Q: The target is an HTH marR-type domain-containing protein from Thermodesulfobacteriota.

Target sequence: MEIDYADNILVSLRRIIRSIDQHNKQLDRRYELTVPQVVCLRKLLSDGELSPGQLAKAIYLSQATVTGIIDRLEAKGLVTRERSTVDRRKILVRLTDRGTRTANDVPWPLQEGFSEKLNALDEAEKKQIDATLKQLVEMMETPALAYWVFGNDTTAAESGMIHPTE

Starting minibinder: LKYKLTPAQKDFILFLLRRRLAFNGDILAEALKDAAEEGASEKKREEIKSARETMAETTSLINAVKNN

Folding the sequences together gives this model.
Amino acid sequence: MEIDYADNILVSLRRIIRSIDQHNKQLDRRYELTVPQVVCLRKLLSDGELSPGQLAKAIYLSQATVTGIIDRLEAKGLVTRERSTVDRRKILVRLTDRGTRTANDVPWPLQEGFSEKLNALDEAEKKQIDATLKQLVEMMETPALAYWVFGNDTTAAESGMIHPTE
Amino acid sequence: LKYKLTPAQKDFILFLLRRRLAFNGDILAEALKDAAEEGASEKKREEIKSARETMAETTSLINAVKNN
């Protein structure tokens, strides 16, 4: 039985992503929010108020798509649209009080059980894990994956096929 | 000009593409429900079109990876 460490790394990444997907699916059933809606709520929680265009860029969706998601979140009372007091030409999307509570009550993936185990590691162990994951992120952001999907090194970033929101 | 994919690489890329397909499928399903309940405004038609285009592109990429 031969072990290819590169293949094992890819399998491990898929297992991590699948675990996150299971959490997101539970959130959909519990909060009656779709995964795209949860992604938008979490982005607004982390970055603060954003224009629809800024939000679309931040989560790698078209503005038409994000506008539809914002409309649905607004209808649920989770976000509002307001004119910026700094730049009155801009409309900003922000969380309502209920939206903030909802976004905070939605469990972050790996937050409770895993976070406790992670915090129990000493600082050197945490630093090693952090360094290793940063290397993987750098490798995954190279054109090599995009090349296999698109067959062309120069167009990968424009296609948006592999992004943090997936 | 392209690399051969190992089976593990194919599985990983297909997994990511299928996740993208499902993500946009959720968007499309919600937009179609809204259009059925509220009527198909121009804004709603644009959302449906955008989701359909993304799903078609993603399906084409899935097929290309499977045939690698």
């Amino acid at each position: 039985m031969e072990i290819d460490y590169a293949d094992n790394i890819l399998v491990s990444l898929r297992r991590i992503i699948r675990s996150i997907d299971q959490h997101n699916k539970q959130l959909d059933r519990r909060y009656e929010l779709t995964v795209p809606q949860v992604v938008c709520l979490r982005k607004l929680l982390s970055d603060g108020e954003l224009s629809p265009g800024q939000l679309a860029k931040a989560i790698y969706l078209s503005q038409a798509t994000v506008t539809g998601i914002i409309d649905r979140l607004e209808a649920k009372g989770l976000v509002t649209r307001e004119r910026s007091t700094v730049d009155r030409r801009k409309i900003l999307v922000r969380l309502t009080d209920r939206g903030t509570r909802t976004a905070n009550d939605v469990p972050w993936p790996l937050q409770e059980g895993f976070s406790e185990k992670l915090n129990a590691l000493d600082e050197a162990e945490k630093k090693q894990i952090d360094a290793t994951l940063k290397q993987l992120v750098e490798m995954m952001e190279t054109p090599a994956l995009a090349y296999w999907v698109f067959g062309n090194d120069t167009t990968a970033a424009e296609s948006g096929m592999i992004h943090p929101t997936e | 000009l392209k690399y051969k994919l190992t089976p593990a690489q194919k599985d990983f890329i297909l997994f990511l593409l299928r996740r993208r397909l499902a993500f946009n499928g959720d968007i499309l399903a919600e937009a179609l429900k809204d259009a059925a309940e509220e009527g198909a405004s121009e804004k709603k038609r644009e959302e449906i079109k955008s989701a359909r285009e993304t799903m078609a592109e993603t399906t084409s990429l899935i097929n290309a990876v499977k045939n690698n």

A: Every structure and binding effect here is a computed prediction, not a measurement.

Q: Is Tyr3→Ile in the binder predicted to be affinity-enhancing, affinity-reducing or affinity-neutral?

A: Affinity-neutral, by prediction. Tyr3, in the binder's opening loop, rests against target Tyr147, while isoleucine finds no lasting partner. A few hydrophobic contacts elsewhere also go, apparently at little cost. The parent sequence stays.

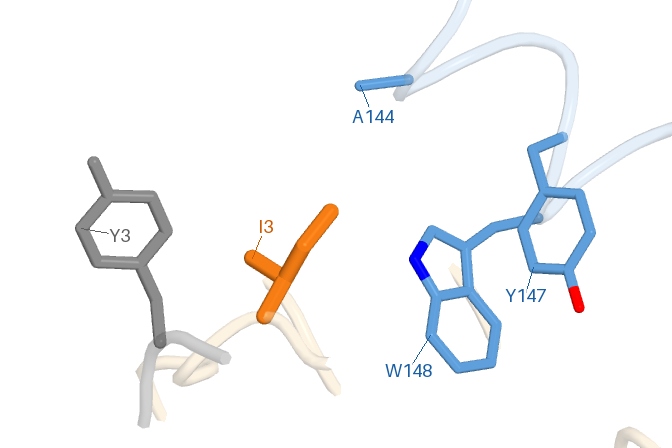
Tyr3→Ile near target Ala144, Tyr147 and Trp148, with the old side chain gray, the new one orange and target residues blue. Each close-up shows one of several predicted models, with close polar atoms joined by dashes; the text follows the consensus of the predictions, so the two can differ.

Q: What consequence does Arg45→Lys have for binding?

A: None is predicted. Neither side chain at this second-helix position steadily contacts the target, and the charge is conserved. Arg45 remains.

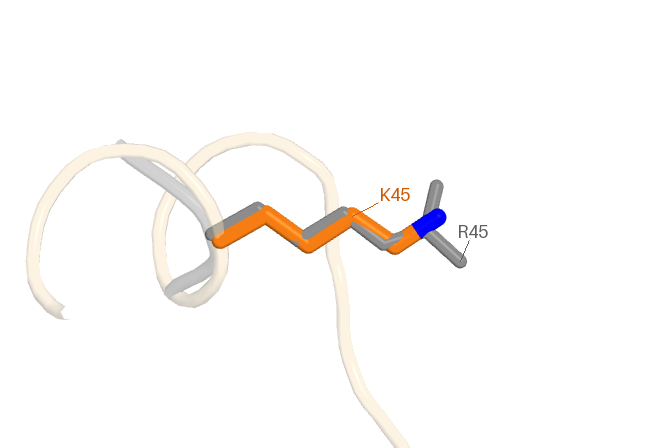
Arg45→Lys, with no target residue close enough to draw.

Q: What's the likely effect of Lys43→Tyr?

A: Likely no real change. Tyrosine keeps the second helix's contact with target Thr67 but loses the salt bridge to target Asp71. New contacts from binder Glu47 to target Ala64 and Thr65 may compensate. Lys43 stays.

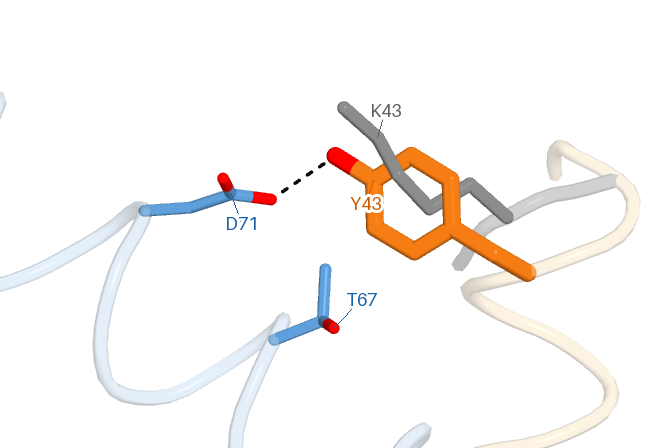
Lys43→Tyr beside target Thr67 and Asp71.

Q: How would you categorise Glu30→Asp?

A: As affinity-enhancing in the model, so it enters the parent sequence. The shorter first-helix side chain still hydrogen-bonds to target Gln37 and lies against target Arg72, though its salt bridge to that arginine goes. Binder Asp26 now reaches target Thr34, and binder Lys2 pairs with target Asp153, so the gain may come from a better overall fit.

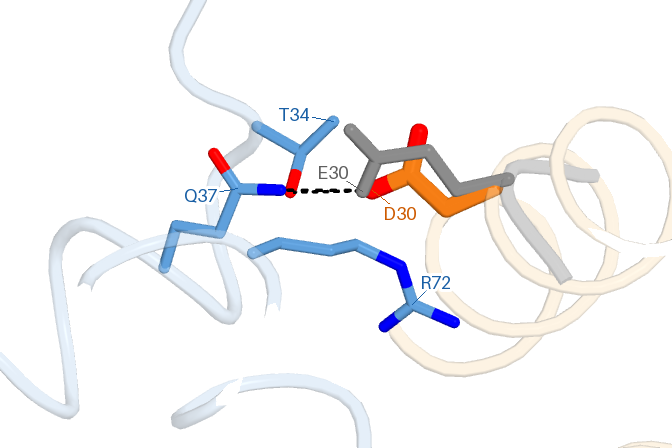
Glu30→Asp with target Thr34, Gln37 and Arg72.

Q: What do Gln9→Leu/Glu47→Asp do to binding?

A: Predicted binding becomes weaker, with no reliable placement of the binder, so both are dropped. In the parent, first-helix Gln9 lies against target Leu10, while Glu47 touches target Ala64 and Thr65 and forms a salt bridge with Arg72. Aspartate may be too short for that bridge, but either mutation could be responsible.

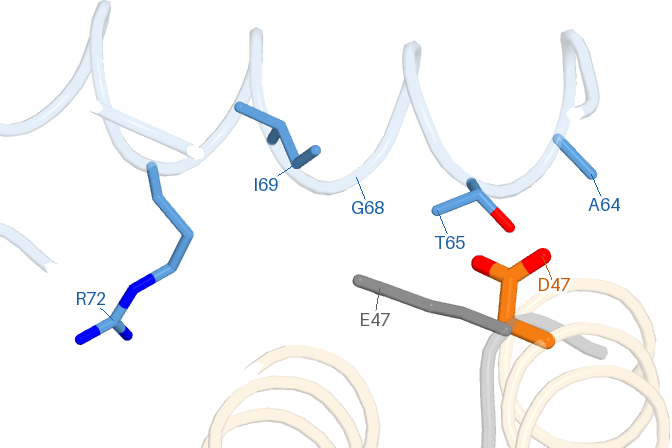
Glu47→Asp near target Ala64, Thr65 and Arg72.

Q: What should we expect from Tyr3→Gln/Leu61→Val?

A: Likely no real change, and neither is kept. Glutamine gives up the tyrosine's contacts with target Ala144, Tyr147 and Trp148, again suggesting that this ring is dispensable. Binder position 61, in the second helix, only grazes the target around Val149 with either side chain.

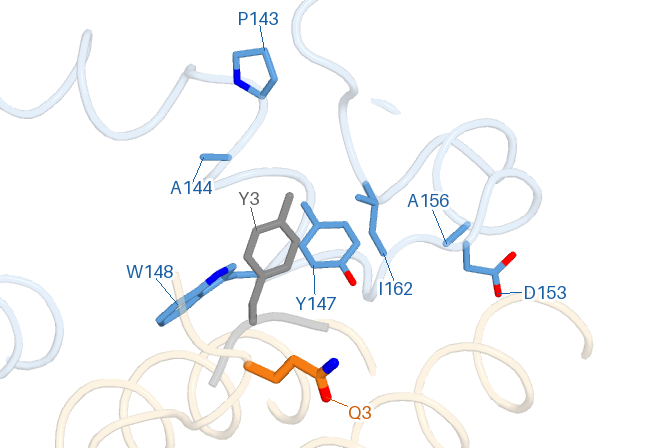
Tyr3→Gln near target Ala144, Tyr147 and Trp148.

Q: Which category fits Lys44→Arg/Glu46→Ala?

A: Affinity-enhancing, as predicted, and both join the parent sequence. Arginine adds a salt bridge from the second helix to target Asp71, although, like lysine, it sits near the positive target Arg72. Position 46 just brushes target Ala64 before and after. The bridge is a plausible cause, but neither mutation is tested alone.

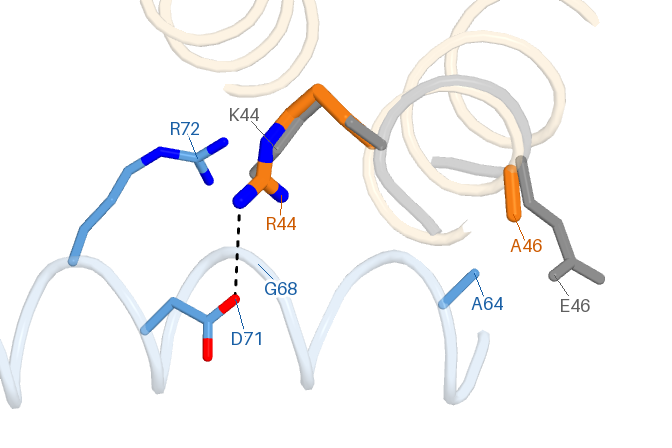
Lys44→Arg/Glu46→Ala with target Ala64, Asp71 and Arg72.

Q: How does binding respond to Arg20→Glu/Ala31→Phe?

A: Predicted binding becomes much weaker, and the pair is rejected. Both first-helix residues have only glancing contacts in the parent, Arg20 around target Glu158 and Ala31 with target Arg72. The variant has no dependable docked structure, so repulsion from Glu158 or crowding by phenylalanine are only guesses.

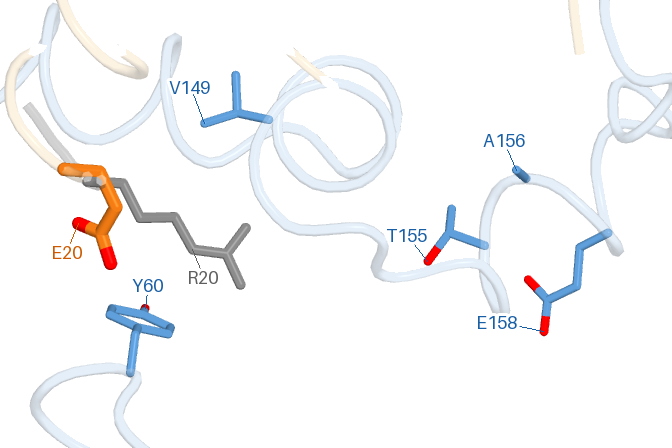
Arg20→Glu near target Thr155, Ala156 and Glu158.

Q: What's the likely effect of Leu16→Ile/Glu47→Leu?

A: Likely a large loss in binding, with the binder's position left uncertain. The parent keeps first-helix Leu16, against target Met161, and Glu47, paired with target Arg72. Leucine cannot form that salt bridge. Both replacements of Glu47 accompany losses, which suggests it matters, though each comes with another mutation.

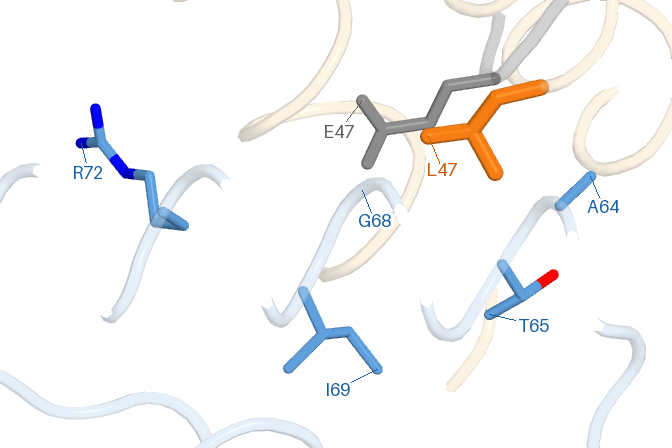
Glu47→Leu near target Ala64, Thr65 and Arg72.

Q: How would you classify Phe23→Lys?

A: As strongly affinity-reducing in the prediction, so Phe23 stays. Its ring extends from the first helix onto target Val35, Pro36 and Leu61. A flexible, charged lysine probably covers this hydrophobic patch poorly, and no convincing binding mode emerges.

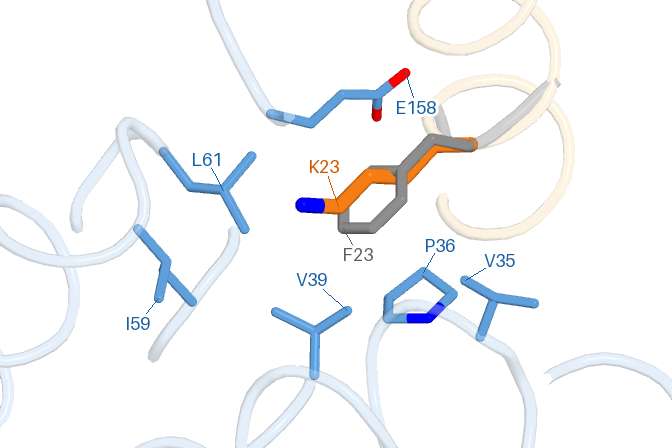
Phe23→Lys overlaid on the parent's pose, near target Val35, Pro36, Val39 and Leu61.

Q: What consequence does Ala51→Val have?

A: Predicted binding becomes stronger, and Val51 enters the parent sequence. Alanine has no steady contact, whereas valine reaches from the second helix to target Thr65, probably filling a small gap. Binder Ser50 also gains a hydrogen bond to Thr65, and binder Ile27 meets target Ile69.

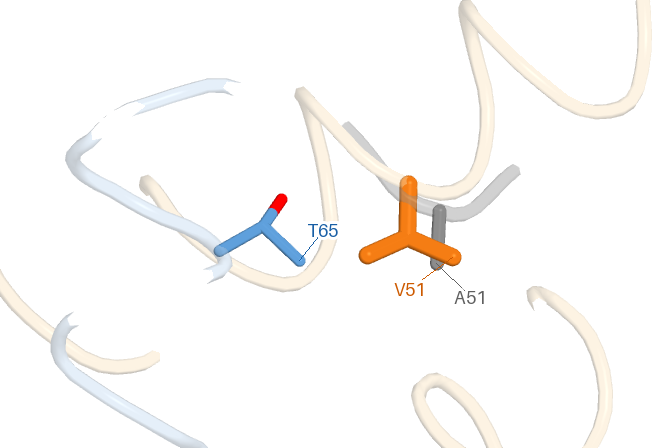
Ala51→Val beside target Thr65.

Q: What is likely to follow from Leu1→Met/Ala46→Glu?

A: Likely no real change, so the parent stands. Methionine at the binder's tip gains only a faint contact with target Tyr147, and position 46 still skims target Ala64. Restoring glutamate with no evident cost hints that Arg44 supplies the earlier pair's gain.

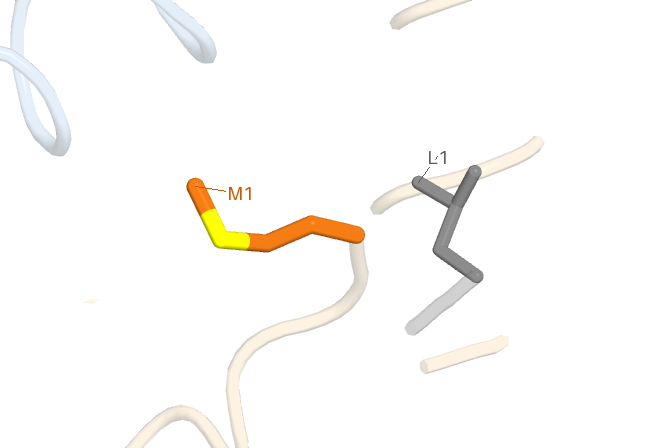
Leu1→Met with the old binder overlaid on the new pose, and no target residue close enough to draw.

Q: Which category fits Ala8→Asn/Ile27→Asp?

A: Strongly affinity-reducing, by prediction, and both are discarded. In the parent's first helix, Ala8 sits against target Asp7, and Ile27 nestles among target Pro36, Leu61, Thr65 and Ile69. Burying a charge there would be costly, but the variant cannot be placed reliably and Asn8 may contribute.

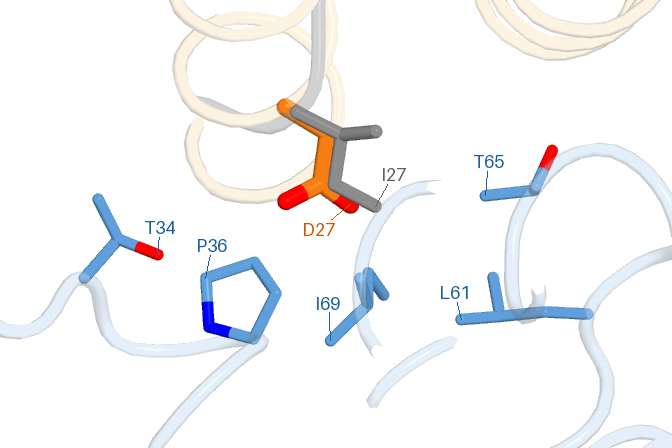
Ile27→Asp overlaid on the parent's pose, among target Pro36, Leu61, Thr65 and Ile69.

Q: What do Phe12→Ile/Arg19→Lys do to binding?

A: Predicted binding becomes weaker, so these first-helix mutations are not kept. Isoleucine still touches target Leu10 and Leu13 but trades Ile17 for Arg14, and the binder shifts. Lysine preserves the contact with target Ile17 and the salt bridge to target Asp21. Losing the broad ring may explain the result, though this step cannot separate the two.

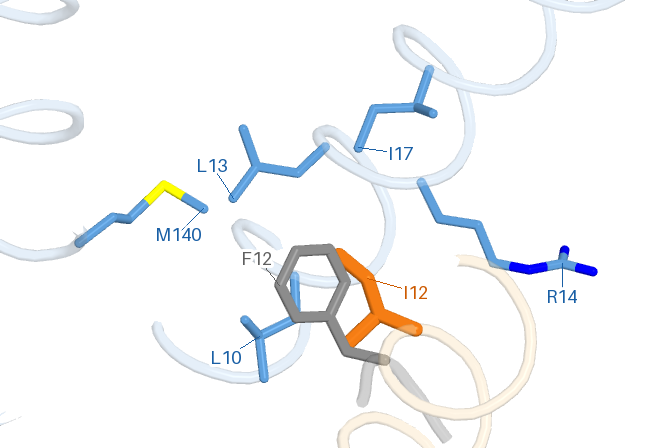
Phe12→Ile near target Leu10, Leu13, Arg14 and Ile17.

Q: What's the likely effect of Ser50→Leu?

A: Likely a loss in binding, so Ser50 remains. Its hydroxyl hydrogen-bonds to target Ser62 and Thr65, whereas leucine merely grazes Ser62 and Ala64. Binder Val51 also loses its contact with Thr65. This spot seems to suit a small polar side chain.

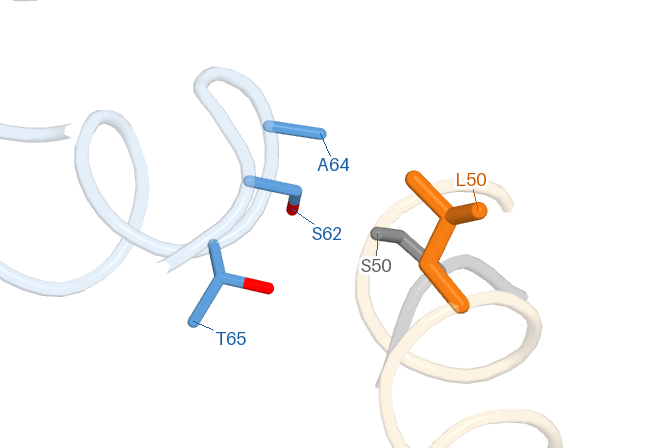
Ser50→Leu with target Ser62, Ala64 and Thr65.

Q: How would you categorise Asp26→Glu?

A: As affinity-neutral in the model, so Asp26 stays. Aspartate rests on target Pro36 from the first helix. Glutamate also reaches target Thr34 and Val35, hydrogen-bonding to the latter's backbone, but approaches the negative target Asp28, which may cancel the benefit.

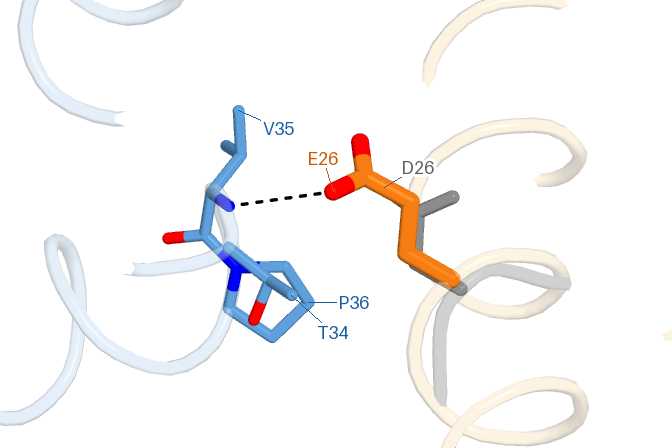
Asp26→Glu beside target Thr34, Val35 and Pro36.

Q: What consequence do Asn24→His/Glu42→Lys have?

A: Predicted binding becomes stronger, and both join the parent sequence. Histidine's ring settles against target Leu61, which the first-helix asparagine hardly reaches. Position 42, in the second helix, has no steady contact either way. The added packing is a plausible cause, though the charge reversal could also contribute.

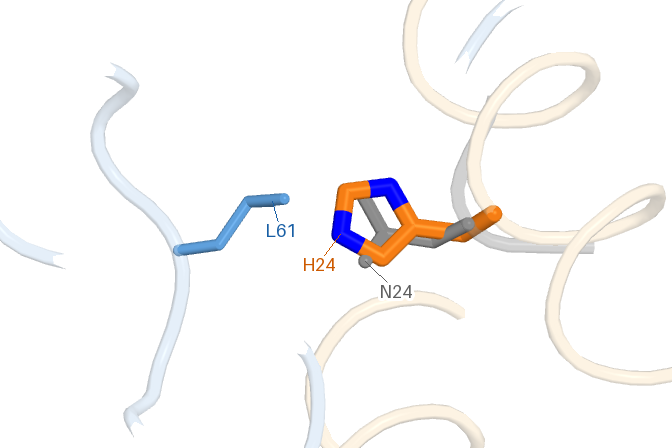
Asn24→His beside target Leu61.

Q: What should we expect from Phe23→Met?

A: Likely a large loss in binding, so Phe23 stays. The ring spans target Val35, Pro36, Val39 and Leu61, while methionine retains only Pro36. Binder Ser50 loses its hydrogen bond to target Thr65, and a new one from binder Arg20 to the backbone of target Tyr60 does not make up the difference. Together with the lysine result, this suggests that the ring's size and shape matter, beyond being hydrophobic.

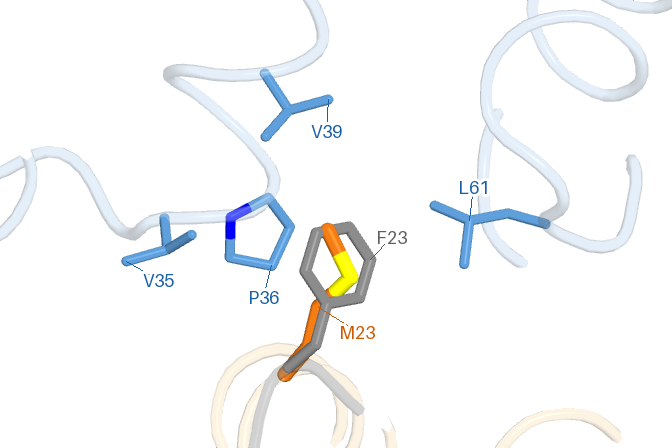
Phe23→Met with target Val35, Pro36, Val39 and Leu61.

Q: How would you classify Phe15→Glu/Ala31→Gln?

A: As strongly affinity-reducing, by prediction, with no trustworthy docked structure, so neither is kept. First-helix Phe15 lies across target Arg14, Ile17 and Arg18, a surface glutamate would cover poorly despite its complementary charge. However, Ala31, close to target Arg72, is also enlarged in another large loss, so the cause is unresolved.

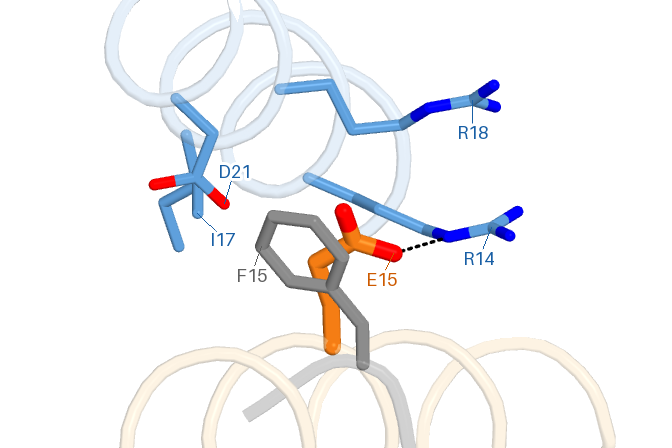
Phe15→Glu near target Arg14, Ile17, Arg18 and Asp21.

Q: Which design is best overall?

A: The one carrying Asn24→His/Glu30→Asp/Glu42→Lys/Lys44→Arg/Glu46→Ala/Ala51→Val. It is predicted to bind far better than the start, with a confidently modelled interface.

Final sequence: LKYKLTPAQKDFILFLLRRRLAFHGDILADALKDAAEEGASKKRRAEIKSVRETMAETTSLINAVKNN

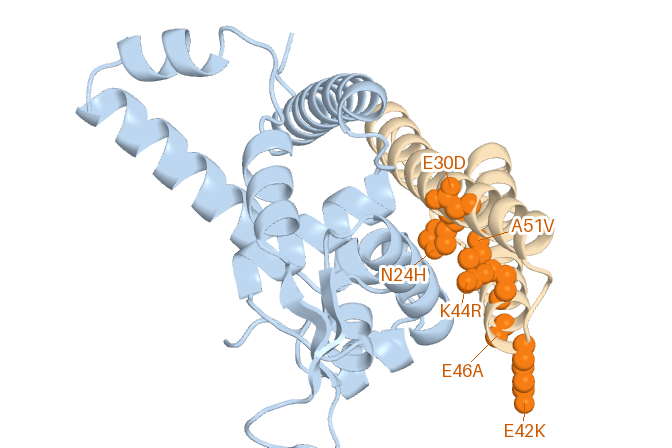
The whole final complex, with the target pale blue, the binder pale orange and side chains that differ from the start as orange spheres.

Q: What does this target want from a binder?

A: The predictions favor an aromatic ring at binder position 23, covering target Val35, Pro36, Val39 and Leu61. They also favor small, polar Ser50 and compact, hydrophobic Val51 at target Thr65, and the short acid Asp30 at target Gln37.

With less certainty, since the evidence comes from paired mutations, they favor binder Phe12 and Phe15 along the target helix from Leu10 to Arg18, hydrophobic Ile27 beside target Pro36 and Ile69, and His24 against target Leu61. Complementary charges complete the modelled interface: binder Arg19 faces target Asp21, binder Lys43 and Arg44 face Asp71, and binder Asp34 and Glu47 face Arg72.

Binder positions 1, 3, 45, 46 and 61 appear tolerant. The predictions argue against a flexible chain in place of Phe23 or a bulky hydrophobe at 50 and, more tentatively, against acids at 15, 20 or 27, enlarging Ala31 or replacing Glu47.